# Side-chain swaps in a nanobody against a RelE/ParE family toxin

The target was a type II toxin-antitoxin system RelE/ParE family toxin from Parabacteroides.

Target sequence: MYTVHWEIEALTIMKQIFDWYFVEMGSKAANKFRNGIIKAVNTLEVCPTIGKIEPLLVHRSKCYRSFAEHSNHKIIYFVENDIVHIVYIWDNRQSLSKMNILVK

Starting nanobody, numbered sequentially along its chain: QVKLEESGGGLVQAGGSLRLSCAASGSTIRDFDMGWFRQAPGKEREFVADIWSLDSSTYYADSVKGRFTIYRDNYKNTVYLQMNSLKPEDTAVYYCNANNIAAGREYWGQGTQVTVSS

Co-folded model of the target and the binder:
């Protein structure tokens, strides 16, 4: 099993998305998002190659991958030294041109 | 393994109060978002309240807002749900939930019955 490490920005973004769902769509939608993230982390802990290599980030020094357990969001991560590094949660409705700006 | 044990349920008249407790063992609740869900017979389990470890933000279902208060005591490793102005529609089994999003872990208690009579 891999160790999962969340960058602080990824945790902050996850909380912001949860809050948006809670306010705008209610507790059921917010908890569905949260549960999807929990399931995604479980999956990545066991099989981190399940996520596709992220084509907009292939020029980076790390091999960024993305994995979705929720239709509107995907987890951006890379694997290094048996650690899954979660760096961002991407809203699939955002312009792809911003990915290189927002994912550090 | 985290084990969650709910207590404080029982029979109470409408307008009354109860305080539910959820004692955790096997890990500190400091690292968990802690919450309460409930399930009435023939209905799906519904969210009641939670409190997040990251910033201690609290969230309440609309049906309990203003009547219920969630809080935690990290020293006692326990989360509480203060339930005031109880109504017959609050009758349900109440389940404690602990989740750690960063670790992809979620735990449930066995539940405690709350019955509110007219």

All structures and binding effects here are model predictions, and experiments might show something different.

## Y59W, N99L and I101E

The first variant combined Y59W in CDR2 with N99L and I101E in CDR3, for a large predicted loss. The model could not place it reliably, leaving only the old contacts as clues.

Y59 had hydrogen-bonded to the target's K15 and D19 while resting against F18, D19 and F22. N99 had touched target I38, and I101 had nestled among target M14, R34, I37 and I38. Losing the tyrosine hydroxyl or putting a charge into that mostly greasy patch could each have been costly. The starting nanobody remained the working design.

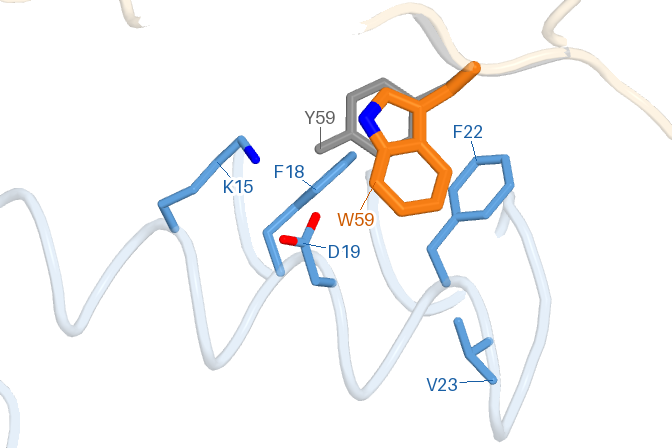
Y59W near target K15, F18, D19, F22 and V23, with the variant overlaid on the earlier pose, the old side chain gray, the new one orange and target residues blue. Only one of the repeated predictions is pictured each time, with dashes for its possible hydrogen bonds; the text follows the consensus of the predictions, so the two can differ.

## D55F and N99T

Pairing D55F in CDR2 with N99T in CDR3 made the modelled interaction stronger. F55 lay against target K15, giving up the aspartate's salt bridge. T99 kept the contact with target I38 and added packing and a hydrogen bond to target R34.

That arginine also switched salt-bridge partners, from the binder's D50 to E106, while binder W52 lost touch with target M14. The new arrangement around R34 may have outweighed the losses, though neither swap was tested alone. This became the working design.

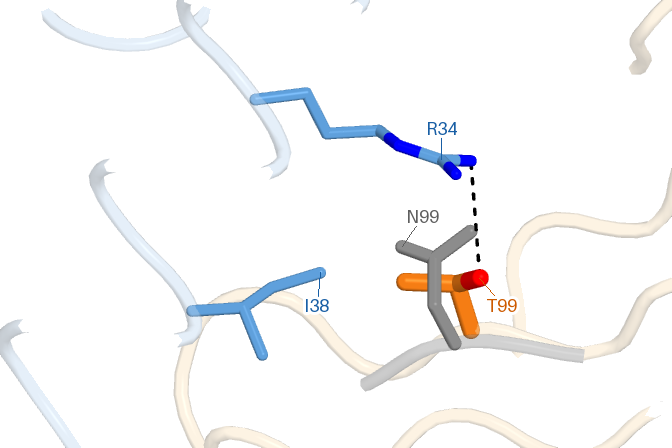
N99T beside target R34 and I38.

## D33N and F55D

D33N in CDR1, together with the reversal F55D, brought a predicted gain. D55 recovered its salt bridge to target K15, and framework residue F47 picked up a contact with target N31. Position 33 had no lasting contact with the toxin before or after.

The restored charge pair is the simplest explanation, but an indirect effect of N33 is possible. The working design now carried D33N and N99T.

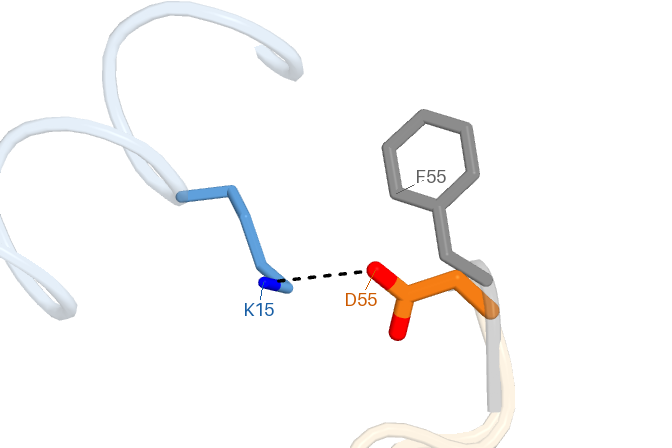
F55D beside target K15.

## S57Y and G104R

With S57Y in CDR2 and G104R in CDR3, the variant was inferior by the score. The nanobody also sat differently on the toxin. S57 had grazed target K15, whereas Y57 lay against target R34 and I38. G104 had made a backbone hydrogen bond to target N42, but R104 only brushed target Q16.

One or both large side chains may not have fitted the earlier arrangement. Neither was kept.

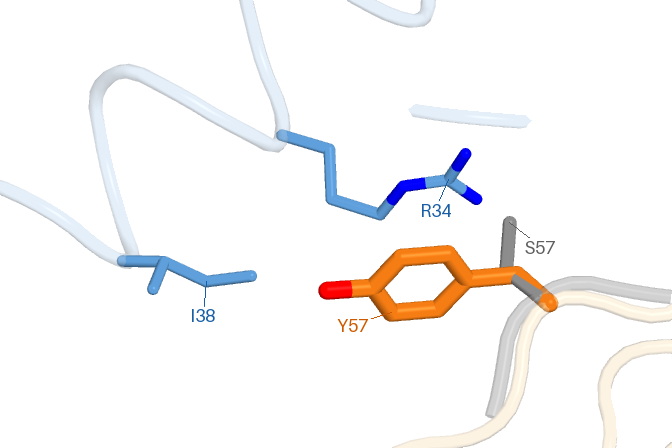
S57Y with target R34 and I38, the old binder overlaid on the new pose.

## I101V and G104M

The CDR3 swaps I101V and G104M weakened the modelled interaction greatly. The shorter V101 left the patch formed by target M14, R34 and I37 and only skimmed W6 and L11. M104 traded the backbone bond to target N42 for packing against W6, M14 and V41.

The binder's A102 also lost its backbone bond to target W6, and T99 lost its packing. The new hydrophobic contacts apparently could not make up for a displaced loop, and the working design stood.

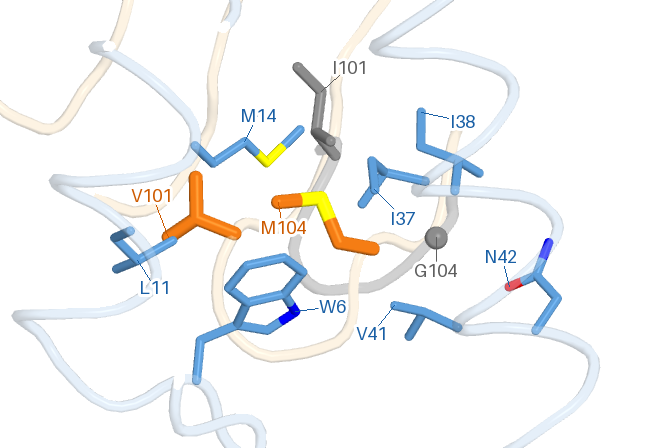
G104M and I101V among target W6, L11, M14, I37, I38, V41 and N42.

## D55E and S57G

Making D55E and S57G in CDR2 left predicted binding essentially unchanged. The longer E55 still formed a salt bridge with target K15, and G57 gave up only a faint contact with that lysine. This edge of the interface seemed to accept either acid and to depend little on the serine. The swaps were not carried forward.

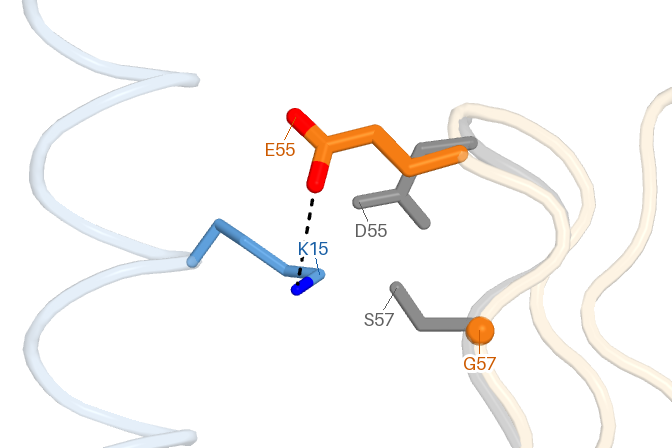
D55E and S57G beside target K15.

## S57T and I101L

S57T in CDR2 and I101L in CDR3 produced a predicted loss. T57 grazed target K15 just as serine had. L101 retained the contacts with target M14, R34 and I37 and added I38, which the binder's E106 now touched too.

These contacts do not explain the loss. Both swaps alter side-chain branching, so a subtler mismatch of shape is possible. The working design stayed as it was.

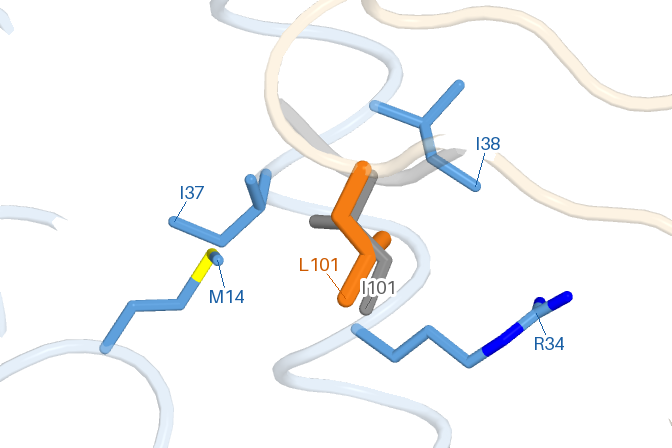
I101L against target M14, R34, I37 and I38.

## W52I, D55E and I101H

A variant carrying W52I and D55E in CDR2 plus I101H in CDR3 was far inferior by the score and was dropped. No dependable bound structure emerged.

W52 had spread its broad ring over target M14, K15 and F18, a surface isoleucine would struggle to cover. Histidine put a polar ring where I101 had met largely hydrophobic neighbours. Since D55E had been tolerated alongside S57G, the other two swaps are the likelier causes.

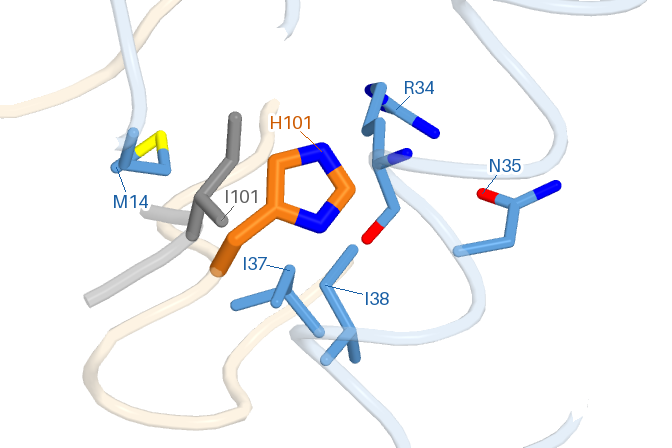
I101H near target M14, R34, N35, I37 and I38, the variant superimposed on the earlier pose.

## Y59D and I101L

Combining Y59D in CDR2 with I101L in CDR3 led to a large predicted loss, with no trustworthy placement on the toxin. L101 had still reached its patch when paired with S57T, so suspicion falls mainly on Y59D.

Aspartate removes the ring that lay against target F18 and F22, and it would bring a negative charge close to target D19. Both swaps were discarded.

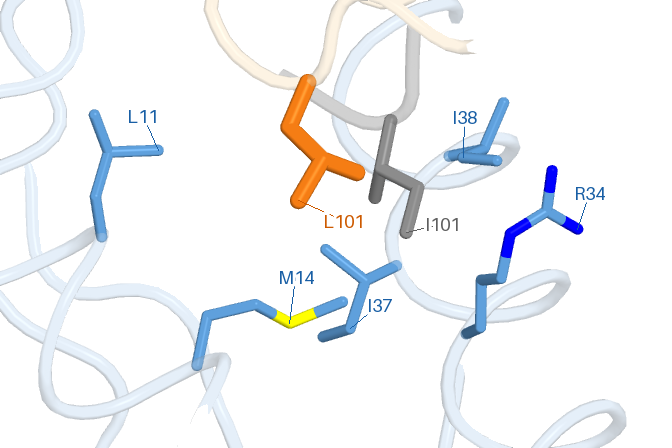
I101L with target L11, M14, R34, I37 and I38.

## L54W and E106R

The modelled interaction got weaker with L54W in CDR2 and E106R in CDR3. W54 extended leucine's contact with target K15 to L11 and M14. R106 hydrogen-bonded to target N35, but placed a positive charge beside target R34, formerly its salt-bridge partner.

R34 paired with the binder's D50 instead and lost its hydrogen bonds to binder N97 and T99. Disrupting that network plausibly cost more than the tryptophan could offer. The working design was retained.

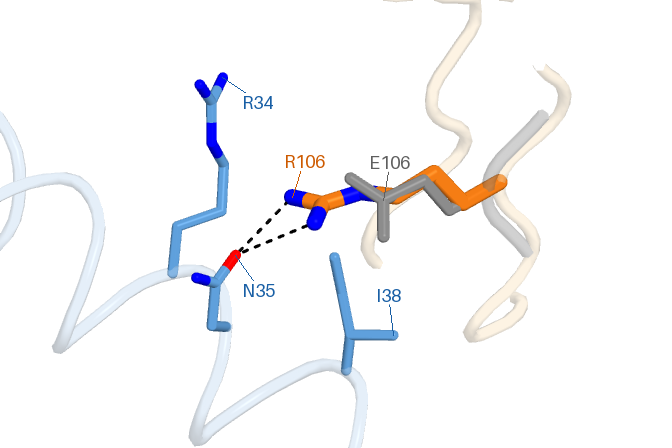
E106R near target R34, N35 and I38.

## G104S and R105K

The neighbouring CDR3 swaps G104S and R105K gave a large predicted loss. S104 still hydrogen-bonded to target N42, but K105 kept neither the arginine's bond to N42 nor its salt bridge to target E45.

Farther away, the binder's N97 and T99 lost their hydrogen bonds to target R34, and I101 gained a contact with target W6. This suggests that even chemically modest swaps had shifted the loop. Neither was adopted.

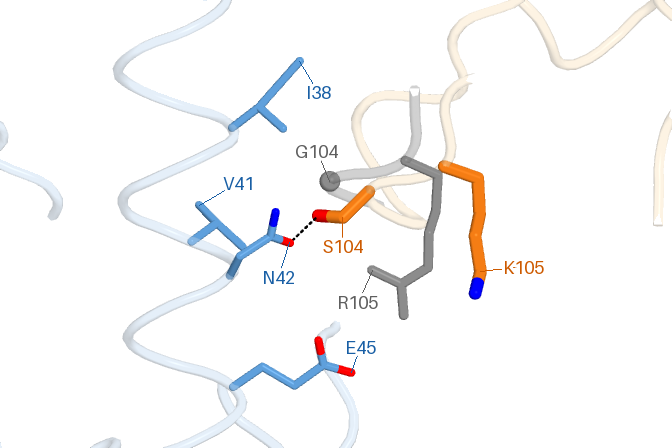
G104S and R105K beside target I38, V41, N42 and E45.

## D55T and R105Q

D55T in CDR2 and R105Q in CDR3 came out about level with the working design, which stayed in place. T55 touched target K15 without a charge pair, and Q105 let go of target N42 and E45.

Both salt bridges thus appeared dispensable. That also makes G104S the likelier source of trouble in the previous variant.

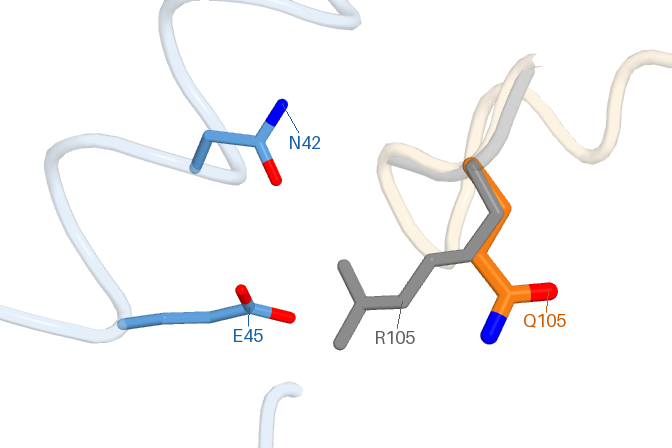
R105Q with target N42 and E45.

## I101S and G104A

Swapping in I101S and G104A in CDR3 made the modelled interaction much weaker. S101 left the isoleucine's patch and merely brushed target L11. A104 had only glancing contacts with target V41 and N42 in place of glycine's backbone bond.

Target R34 also lost its bonds to the binder's N97 and E106. Serine was probably too small and polar to anchor the loop, and alanine may have restricted a backbone shape available to glycine. The variant was set aside.

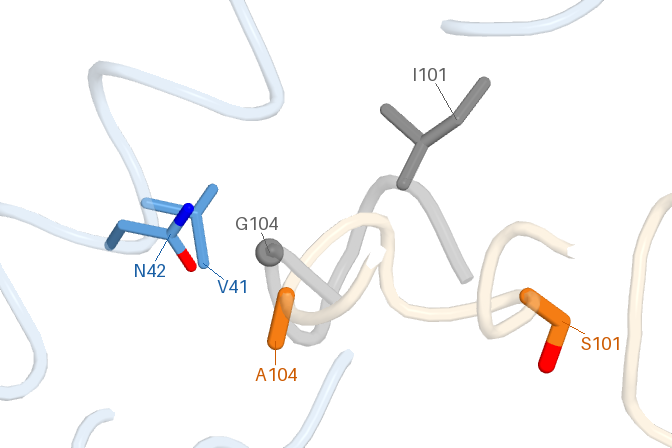
I101S and G104A with target V41 and N42, the old binder superimposed on the new pose.

## S57L, I101Y and A102S

Together, S57L in CDR2 and I101Y and A102S in CDR3 were far inferior by the score. L57 remained at the fringe of target K15. Y101 packed widely, against target W6, L11, M14, R34 and I38, and took over the backbone bond to W6 from position 102, where serine now made only light contacts.

Meanwhile, the binder's N97 and T99 lost their hydrogen bonds to target R34. The bulky ring may have found room at the expense of the surrounding loop. None of the swaps was kept.

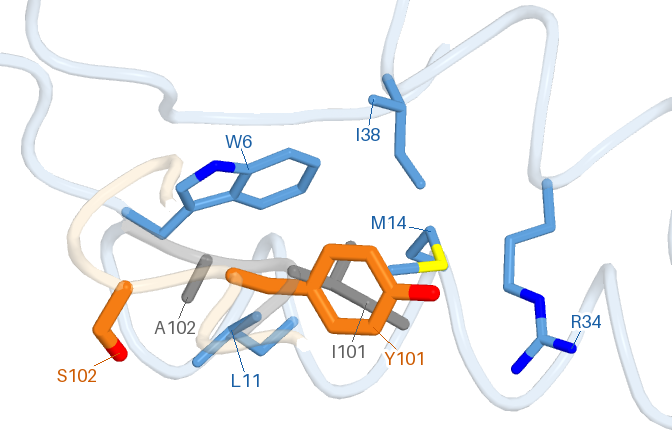
I101Y and A102S among target W6, L11, M14, R34 and I38, the old binder overlaid on the new pose.

## D50E, L54S and R105I

D50E and L54S in CDR2, joined by R105I in CDR3, yielded a predicted gain. D50 had made no stable contact in the working design, but the longer E50 reached target R34 and formed a salt bridge. S54 touched target K15 more lightly than leucine had, and I105 gave up the bonds to target N42 and E45. Packing of binder F47 on target N31 and of binder T99 on target I38 also disappeared.

A second acid beside R34 is the most plausible benefit, although the swaps were not separated. All three entered the working design.

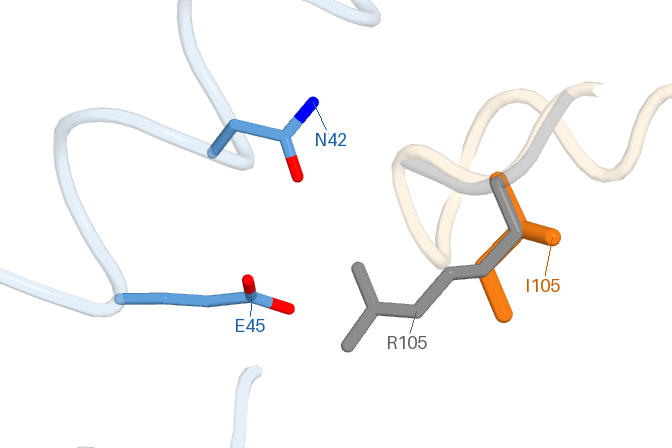
R105I near target N42 and E45.

## W52F and T99F

A large predicted loss followed W52F in CDR2 and T99F in CDR3, and the model found no convincing way to seat the variant. W52 had rested against target K15 and F18, and phenylalanine offers a smaller ring. At position 99, it removed threonine's hydroxyl and added bulk beside target R34. Either change could have been responsible, and neither was carried forward.

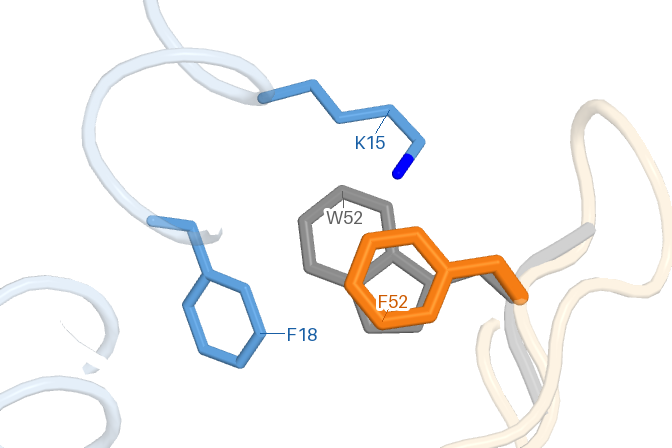
W52F beside target K15 and F18, the variant overlaid on the earlier pose.

## The final design

The best design overall came from the D50E, L54S and R105I variant, which also carried D33N and N99T. It was far superior to the start by the score, and its interface was modelled with confidence.

Final sequence: QVKLEESGGGLVQAGGSLRLSCAASGSTIRDFNMGWFRQAPGKEREFVAEIWSSDSSTYYADSVKGRFTIYRDNYKNTVYLQMNSLKPEDTAVYYCNATNIAAGIEYWGQGTQVTVSS

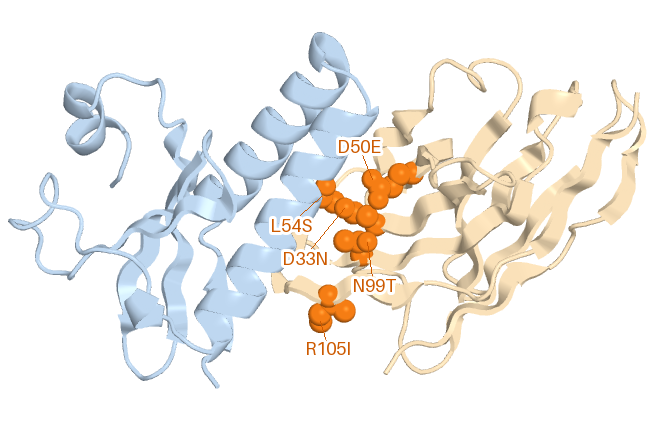
The whole final complex, with the target pale blue, the binder pale orange and side chains that differ from the start as orange spheres.

## What this target wants from a binder

The predictions favored surrounding the toxin's R34 with acids and hydrogen-bond partners. In the final binder, E50 and E106 supplied salt bridges, while N97 and T99 supplied hydrogen bonds. Variants with a positive charge at 106 or a bulky ring at 99 showed predicted losses.

They also favored keeping the binder's aromatics: W52 against target K15 and F18, and Y59 against target F18 and F22, with hydrogen bonds to K15 and D19. Framework F47, never swapped, rested on target F22 and S27.

In CDR3, the preferred arrangement had isoleucine at 101 against target M14, R34 and I37, with the small A102 and G104 making backbone bonds to target W6 and N42. Every variant that changed binder position 52, 59, 101, 102 or 104 was inferior by the score, though always with other swaps present.

Binder positions 54, 55, 57 and 105 looked more forgiving, each accepting some change without a net predicted loss. Overall, the predictions favored exploring those edges, and avoiding swaps that add contacts at the cost of unseating CDR3 or breaking up the network around the toxin's R34.